Designing a minibinder against an SH3 domain-containing protein from Rhabditida

The target, an SH3 domain-containing protein from Rhabditida or possibly one domain of it: MVLGTALARYHYDATPDEAGGTIITMNEGDELLLLERDMGDGWTRVRHRISNAEGFVPTSYLDCKWYGSSTSR

The starting design, a minibinder of 78 residues: QLPAANLSPAERLRRRRELLRQQAEVMAQVERIVARLKAQAQAGSHGQSQAEIQEGEERIKELHKRLRELFRQLRANQ

Modelled complex:
């Protein structure tokens, strides 16, 4: 389930051995789909909208908009 | 035979706290460098900042490599 959307605040580069499911690469301004909330370790699980890669990125690197958090529609 | 998995709960928690502390320090350094680079770009830096921009970008690459290492260590620790 997608819990919201996010924009990447900074570029983050995963190594090739991490790109398949643990940590993903994103560029500043990339849109991501939020899959899980940060569980207290500073990483958030996302799906990259373009590459469809799923994995973790640093939570502080995201501008998140969680569904249901808006004060208006 | 589980040498790393046989750490005591207290030892595992101490390792997790240290790893999280190191991660927070790395993230703070990245944030400071990014803020400096963005401020320099907006001010229309007057040439002398080219070396500083290159140094900052190289430093960020090193810090990102450290973050990936810390992520793996945190996950292996539980």
């Amino acid at each position: 389930m997608v819990l919201g959307t996010a924009l990447a605040r900074y570029h983050y580069d995963a190594t090739p051995d991490e790109a398949g499911g643990t940590i993903i690469t994103m560029n500043e301004g990339d849109e991501l789909l939020l899959l899980e909330r940060d569980m207290g370790d500073g990483w958030t699980r996302v799906r990259h909208r373009i590459s469809n890669a799923e994995g973790f990125v640093p939570t502080s690197y995201l501008d998140c908009k969680w569904y249901g958090s808006s004060t208006s529609r | 035979q589980l040498p790393a998995a046989n750490l005591s709960p207290a030892e595992r928690l101490r390792r997790r706290r240290e790893l999280l502390r190191q991660q927070a320090e790395v993230m703070a350094q990245v944030e400071r460098i990014v803020a400096r680079l963005k401020a320099q770009a907006q001010a229309g830096s007057h040439g002398q900042s080219q070396a500083e921009i290159q140094e900052g970008e190289e430093r960020i690459k090193e810090l990102h490599k450290r973050l990936r290492e810390l992520f793996r260590q945190l996950r292996a620790n539980q």

The site on the target combines W43, F56 and P58 on strands with S60 and Y61 in a helical segment. Loops supply the rest, including Y10 through D17, A19, T22, I23, E28 and M39 through G42. The surface therefore offers aromatic rings alongside polar and acidic groups.

Every structure and outcome described here is computed rather than measured. Each variant is made from the baseline, meaning the best design so far, and compared with it. The first baseline is the starting design, which cannot be placed on the target with confidence.

Variant 1. F71H and R75Q change helix 2 of the binder, and in silico the affinity is on par with the baseline. The substitutions introduce a smaller, more polar ring and remove a positive charge. Neither design has a reliable pose, so there are no contacts to compare, and the starting design stays.

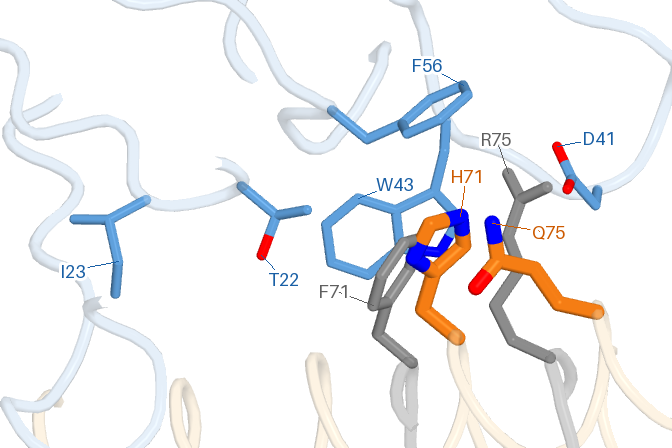
Binder substitutions F71H and R75Q, with old side chains in gray, new ones in orange, and target residues T22, I23, D41, W43 and F56 in blue. These views use one predicted model apiece and draw its polar contacts as dashes; some don't hold up in repeat predictions, and the text doesn't count them.

Variant 2. The modeled complex suggests that Q23K in helix 1, together with R72P in helix 2, loosens binding. The pose is uncertain before and after. Proline tends to disrupt a helix, which is a plausible cause, but its effect cannot be separated from that of the new lysine. Neither is kept.

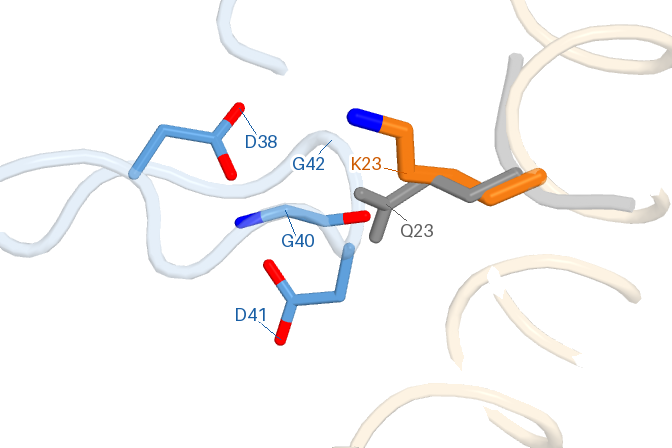
Q23K with target residues D38, G40, D41 and G42, the old binder laid onto the new pose.

Variant 3. Where Q23W and E31V are made, both in helix 1, the binder's predicted affinity slips. Polar side chains give way to hydrophobic ones, yet the binder still finds no definite position on the target. Contacts cannot explain the decline, and the baseline is unchanged.

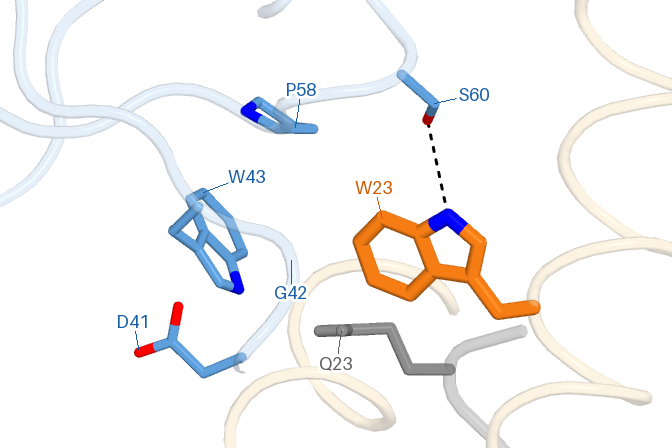
Q23W with target residues D41, G42, W43, P58 and S60.

Variant 4. One would expect the variant carrying L20N in helix 1 and F71Y in helix 2 to bind more weakly than the baseline. Both substitutions add polarity, and asparagine favors a helix less than leucine does. Either could matter, but there is no dependable pose to judge from, and both are dropped.

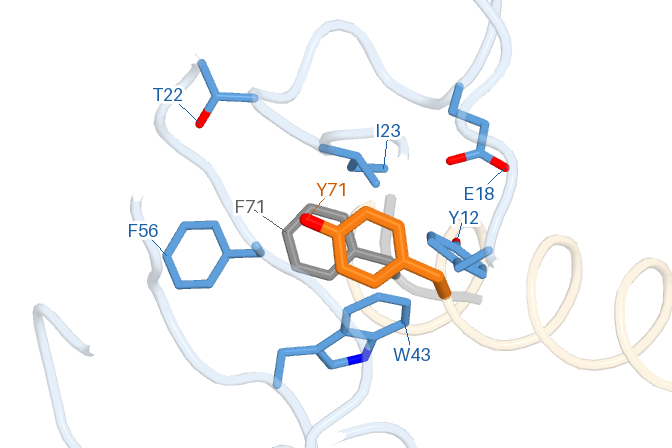
F71Y with target residues Y12, E18, T22, I23, W43 and F56.

Variant 5. The M27I form of the binder, altered in helix 1, is predicted to grip the target far more tightly. A well-defined complex appears, in which I27 only grazes the target's S60 and Y61. So light a contact does not explain so large a gain. Perhaps the stiffer, branched isoleucine helps the helices settle into an arrangement that suits the site. M27I enters the baseline.

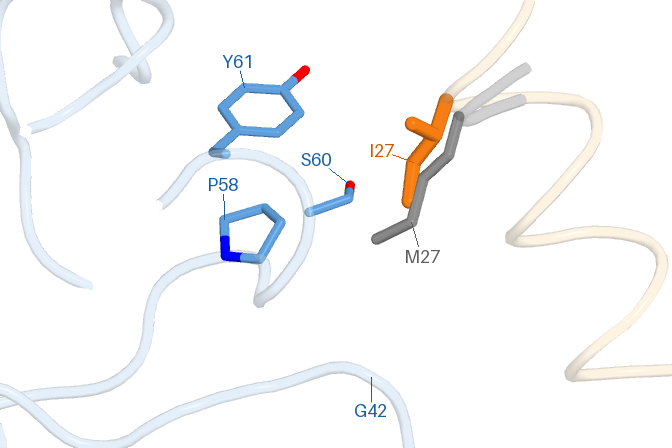
M27I with target residues G42, P58, S60 and Y61.

Variant 6. A look at R75Y, in helix 2, shows that it impairs predicted binding. In the baseline, R75 forms a salt bridge with the target's D41 and rests against its F56, whereas Y75 makes no lasting contact. Arginine probably suits this spot because its long stem can lie on a ring while its charged tip reaches an acid. R75 stays.

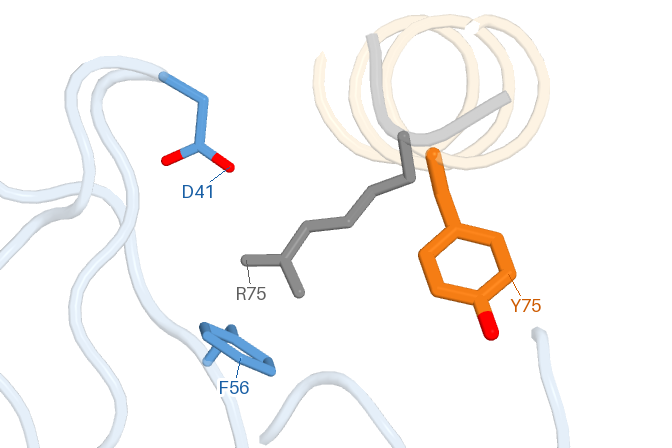
R75Y with target residues D41 and F56.

Variant 7. With H64D and F71Y, both in helix 2, affinity in silico declines sharply. Baseline H64 lies against the target's Y12 and hydrogen bonds to its Y61, while F71 nestles among target residues I23, W43 and F56. The variant loses its defined pose. A carboxylate beside aromatic rings and a hydroxyl in a nonpolar patch could each be costly to bury, so either may be responsible. Both are discarded.

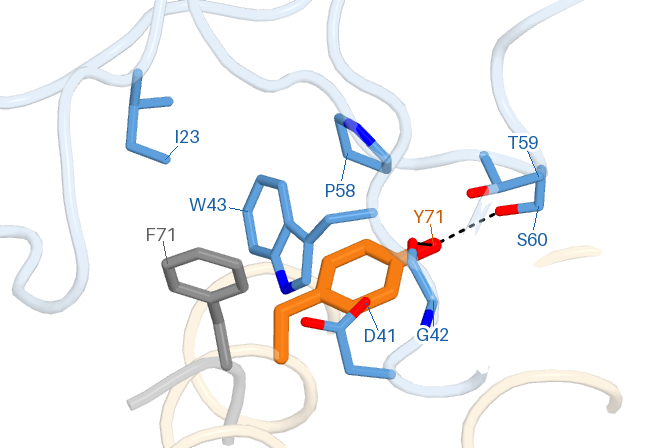
F71Y with target residues I23, D41, G42, W43, P58, T59 and S60.

Variant 8. Modeling suggests that F71Y paired with R75K greatly loosens binding. Both helix 2 substitutions look conservative, since one keeps the ring and the other the charge. Even so, the pose that sets F71 on the target's I23, W43 and F56, and R75 beside its D41, is no longer predicted reliably. The added hydroxyl or the loss of arginine's flat, charged head may spoil a close fit. The baseline stands.

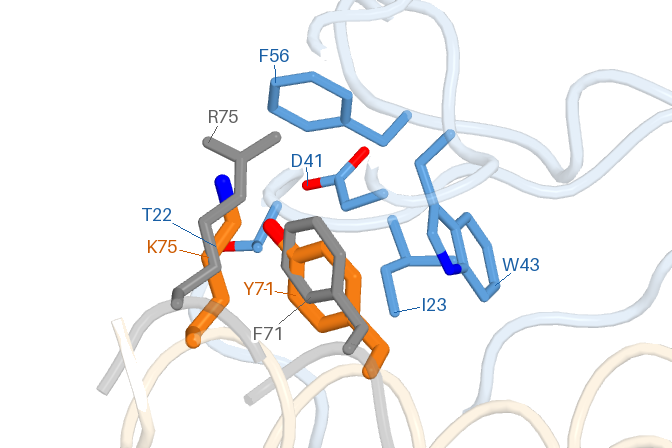
F71Y and R75K with target residues T22, I23, D41, W43 and F56.

Variant 9. Where V30Y in helix 1 and F71I in helix 2 are made, computed affinity falls steeply. Beforehand, V30 just brushes the target's Y61 and F71 covers its I23, W43 and F56; afterward, the binder's placement is uncertain. Isoleucine may be a poor replacement for a broad ring, or tyrosine may be too bulky at position 30. Neither is carried forward.

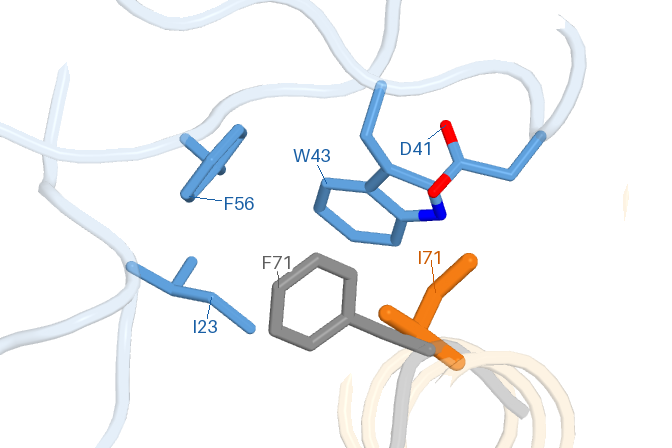
F71I with target residues I23, D41, W43 and F56, the variant laid onto the earlier design's pose.

Variant 10. One would expect E31Q in helix 1, combined with H64W in helix 2, to make binding much weaker. In the baseline, E31 leans on the target's Y10, and H64 engages its Y12 and Y61. No trustworthy pose survives the change. Tryptophan may be too large for the space histidine occupies, although the lost charge at position 31 could also contribute. The pair is set aside.

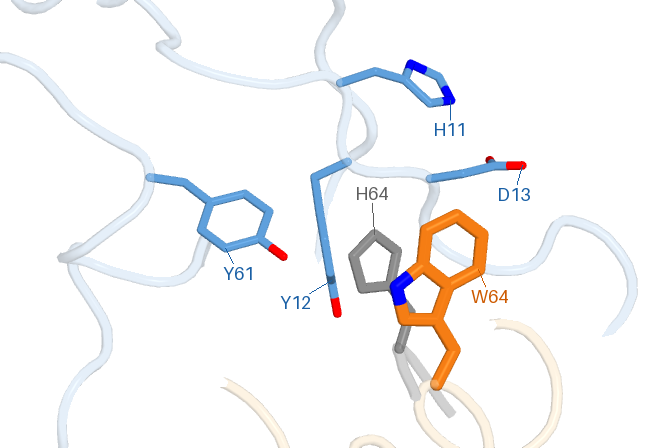
H64W with target residues H11, Y12, D13 and Y61.

Variant 11. The form with L67M and R68Q, neighbors in helix 2, is predicted to grip the target far more tightly. L67 touches only the target's W43, but M67 also reaches Y12, P58 and Y61. Q68 keeps the arginine's packing against target T15 and I23 and hydrogen bonds to the T15 backbone, while giving up contact with E18. Elsewhere, the binder's H64 gains a backbone hydrogen bond to Y12, and its R72 loses a salt bridge to E18. Flexible methionine plausibly fits between the rings better than leucine, though the gain belongs to the pair. Both join M27I in the baseline.

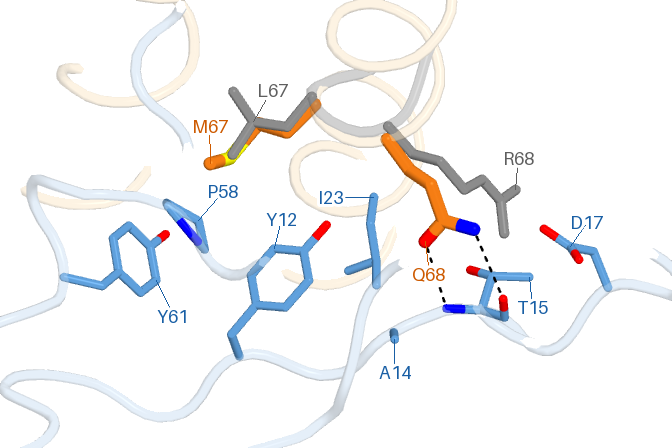
L67M and R68Q with target residues Y12, A14, T15, D17, I23, P58 and Y61.

Variant 12. A look at H64L with R75Y, both in helix 2, shows severely impaired binding in the prediction. Leucine cannot reproduce the side-chain hydrogen bond from H64 to the target's Y61, and tyrosine cannot replace the salt bridge from R75 to its D41. The pose becomes unreliable. R75Y is unfavorable alone in variant 6, so the loss cannot be assigned wholly to H64L. Neither is kept.

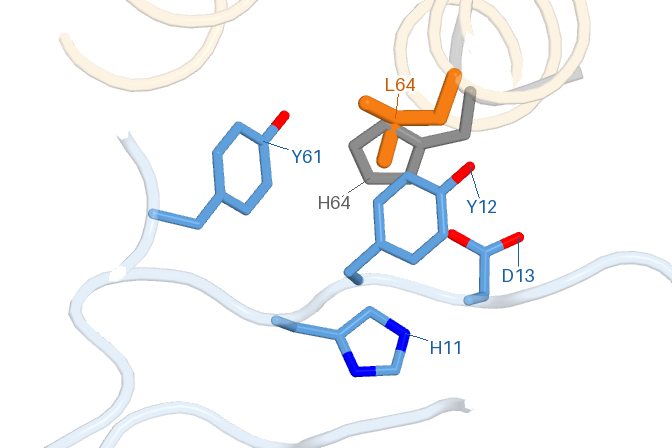
H64L with target residues H11, Y12, D13 and Y61, the variant laid onto the earlier design's pose.

Variant 13. With V34I in helix 1 and R72W in helix 2, affinity in silico improves over the baseline. I34 sits against the target's Y10, as valine does before it. R72 has no steady partner in this baseline, whereas W72 lies on target loop residues A19 and T22. That added packing is a reasonable explanation, but the larger side chain at position 34 may help too. Both substitutions are carried forward.

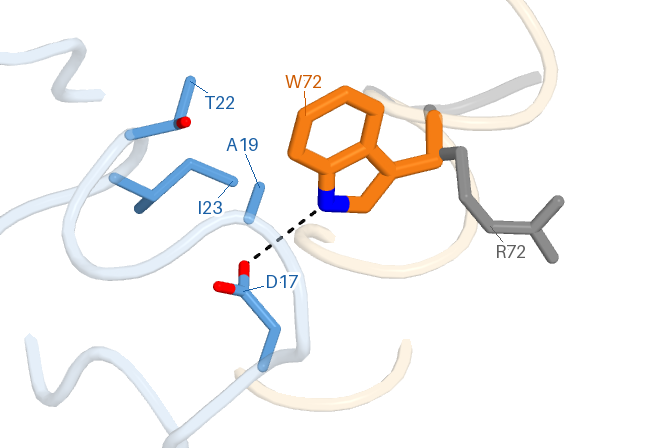
R72W with target residues D17, A19, T22 and I23.

Variant 14. The modeled complex suggests that H64N alone loosens binding greatly. At this helix 2 position, asparagine preserves the backbone hydrogen bond and packing with the target's Y12, as well as the hydrogen bond to Y61. It loses histidine's packing against Y61 and its hydrogen bond to the D13 backbone, and the binder's M67 also loses touch with Y12 and Y61. Histidine's shape thus seems to matter along with its polarity, perhaps also by keeping M67 seated. H64 stays.

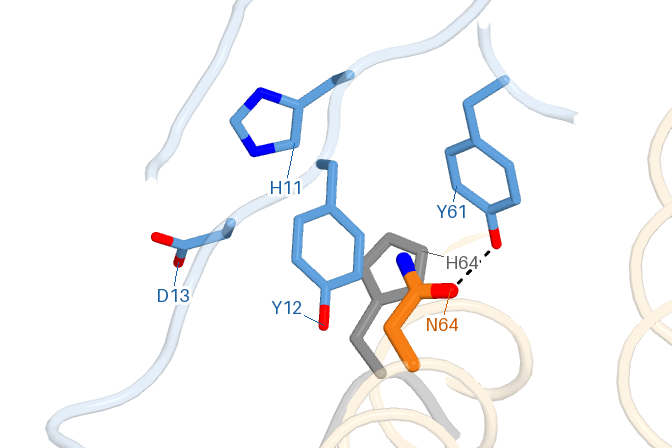
H64N with target residues H11, Y12, D13 and Y61.

Variant 15. Where H64Y and W72Y are made in helix 2, predicted affinity drops far below the baseline. Y64 spreads over the target's H11, Y12, D13 and Y61 and hydrogen bonds to the H11 backbone, but lacks histidine's hydrogen bonds to D13 and Y61. Y72 meets target I23 in place of A19 and T22, and the binder's L74 now touches D41. The new contacts evidently do not make up for the old ones, possibly because the helix sits differently. Both substitutions are dropped.

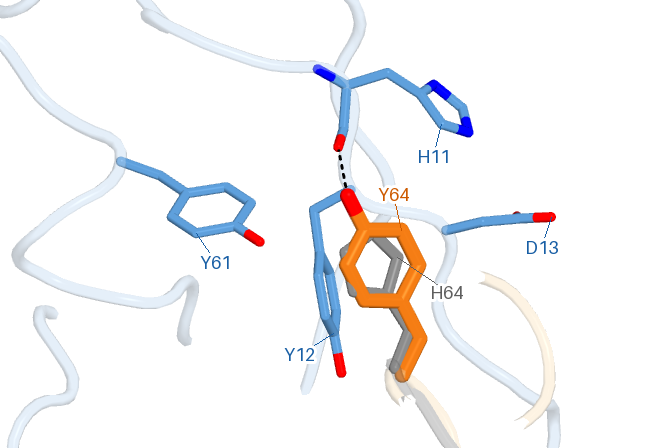
H64Y with target residues H11, Y12, D13 and Y61.

Variant 16. One would expect the F71W variant to bind more weakly than the baseline. From helix 2, tryptophan contacts the same target residues as phenylalanine: T22, I23, W43 and F56. However, the binder's R75 no longer rests on F56. The patch appears to accept the larger ring at some cost to the packing beside it, and F71 is retained.

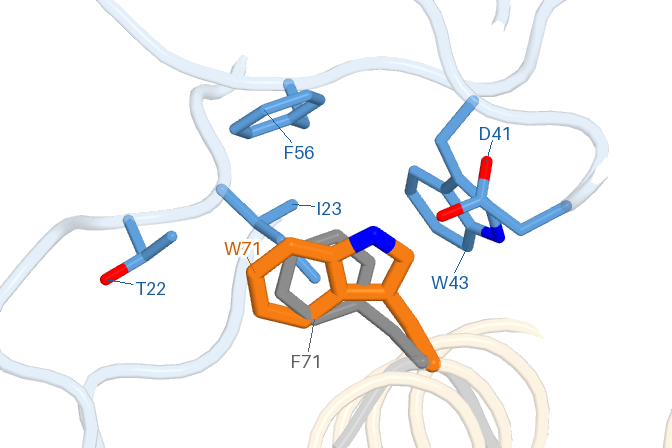
F71W with target residues T22, I23, D41, W43 and F56.

Variant 17. The form with E31D in helix 1 and F71D in helix 2 is predicted to grip the target far less tightly. E31D shortens a side chain that lies against the target's Y10, and F71D puts a charge where a ring meets T22, I23, W43 and F56. The binder can no longer be placed reliably. Aspartate in that largely hydrophobic patch is the likelier cause, though it is not tested alone. The baseline holds.

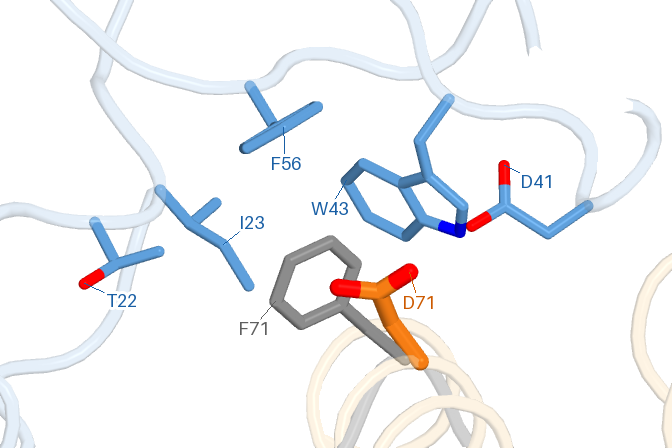
F71D with target residues T22, I23, D41, W43 and F56, the variant laid onto the earlier design's pose.

The best design overall carries M27I, V34I, L67M, R68Q and R72W. It has a confidently modeled interface and is predicted to bind far better than the start.

Its sequence: QLPAANLSPAERLRRRRELLRQQAEVIAQVERIIARLKAQAQAGSHGQSQAEIQEGEERIKELHKRMQELFWQLRANQ

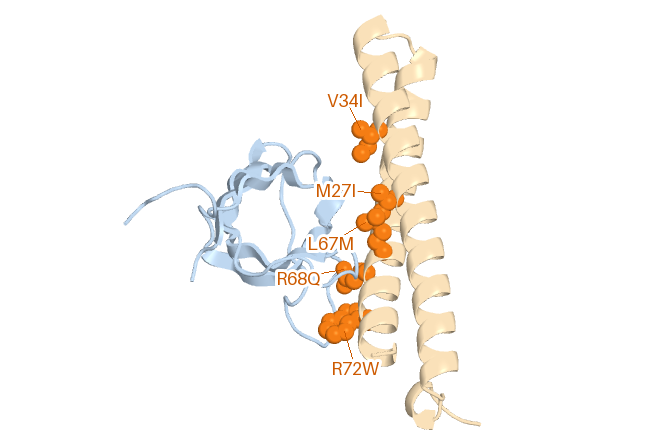
The whole final complex, with the target in pale blue, the binder in pale orange, and side chains that differ from the start as orange spheres.

The predictions favor a binder whose helix 2 carries most of the interface and fits closely against the target's aromatic residues. Binder position 64 favors histidine, which both packs against target Y12 and Y61 and forms hydrogen bonds there. Position 71 favors phenylalanine over the target's T22, I23, W43 and F56. Methionine at 67, reaching among the rings, and glutamine at 68, bonding to target T15, are favored as a pair. Arginine is preferred to tyrosine at 75, where it rests on target F56, although its earlier salt bridge to D41 is not seen in the final complex.

On helix 1, the predictions strongly favor isoleucine over methionine at 27, despite little direct contact. Isoleucine at 34, beside target Y10, is favored together with tryptophan at 72, against target A19 and T22. The binder's E31 also meets Y10, while its R16, L20 and Q23 engage the region of target G40, D41 and W43, but none of these is varied alone.

The predictions argue most directly against asparagine at 64, tryptophan at 71 and tyrosine at 75. On the less direct evidence of paired substitutions, they also discourage acidic, aliphatic or larger aromatic residues at 64, tyrosine, isoleucine or aspartate at 71, and proline within helix 2.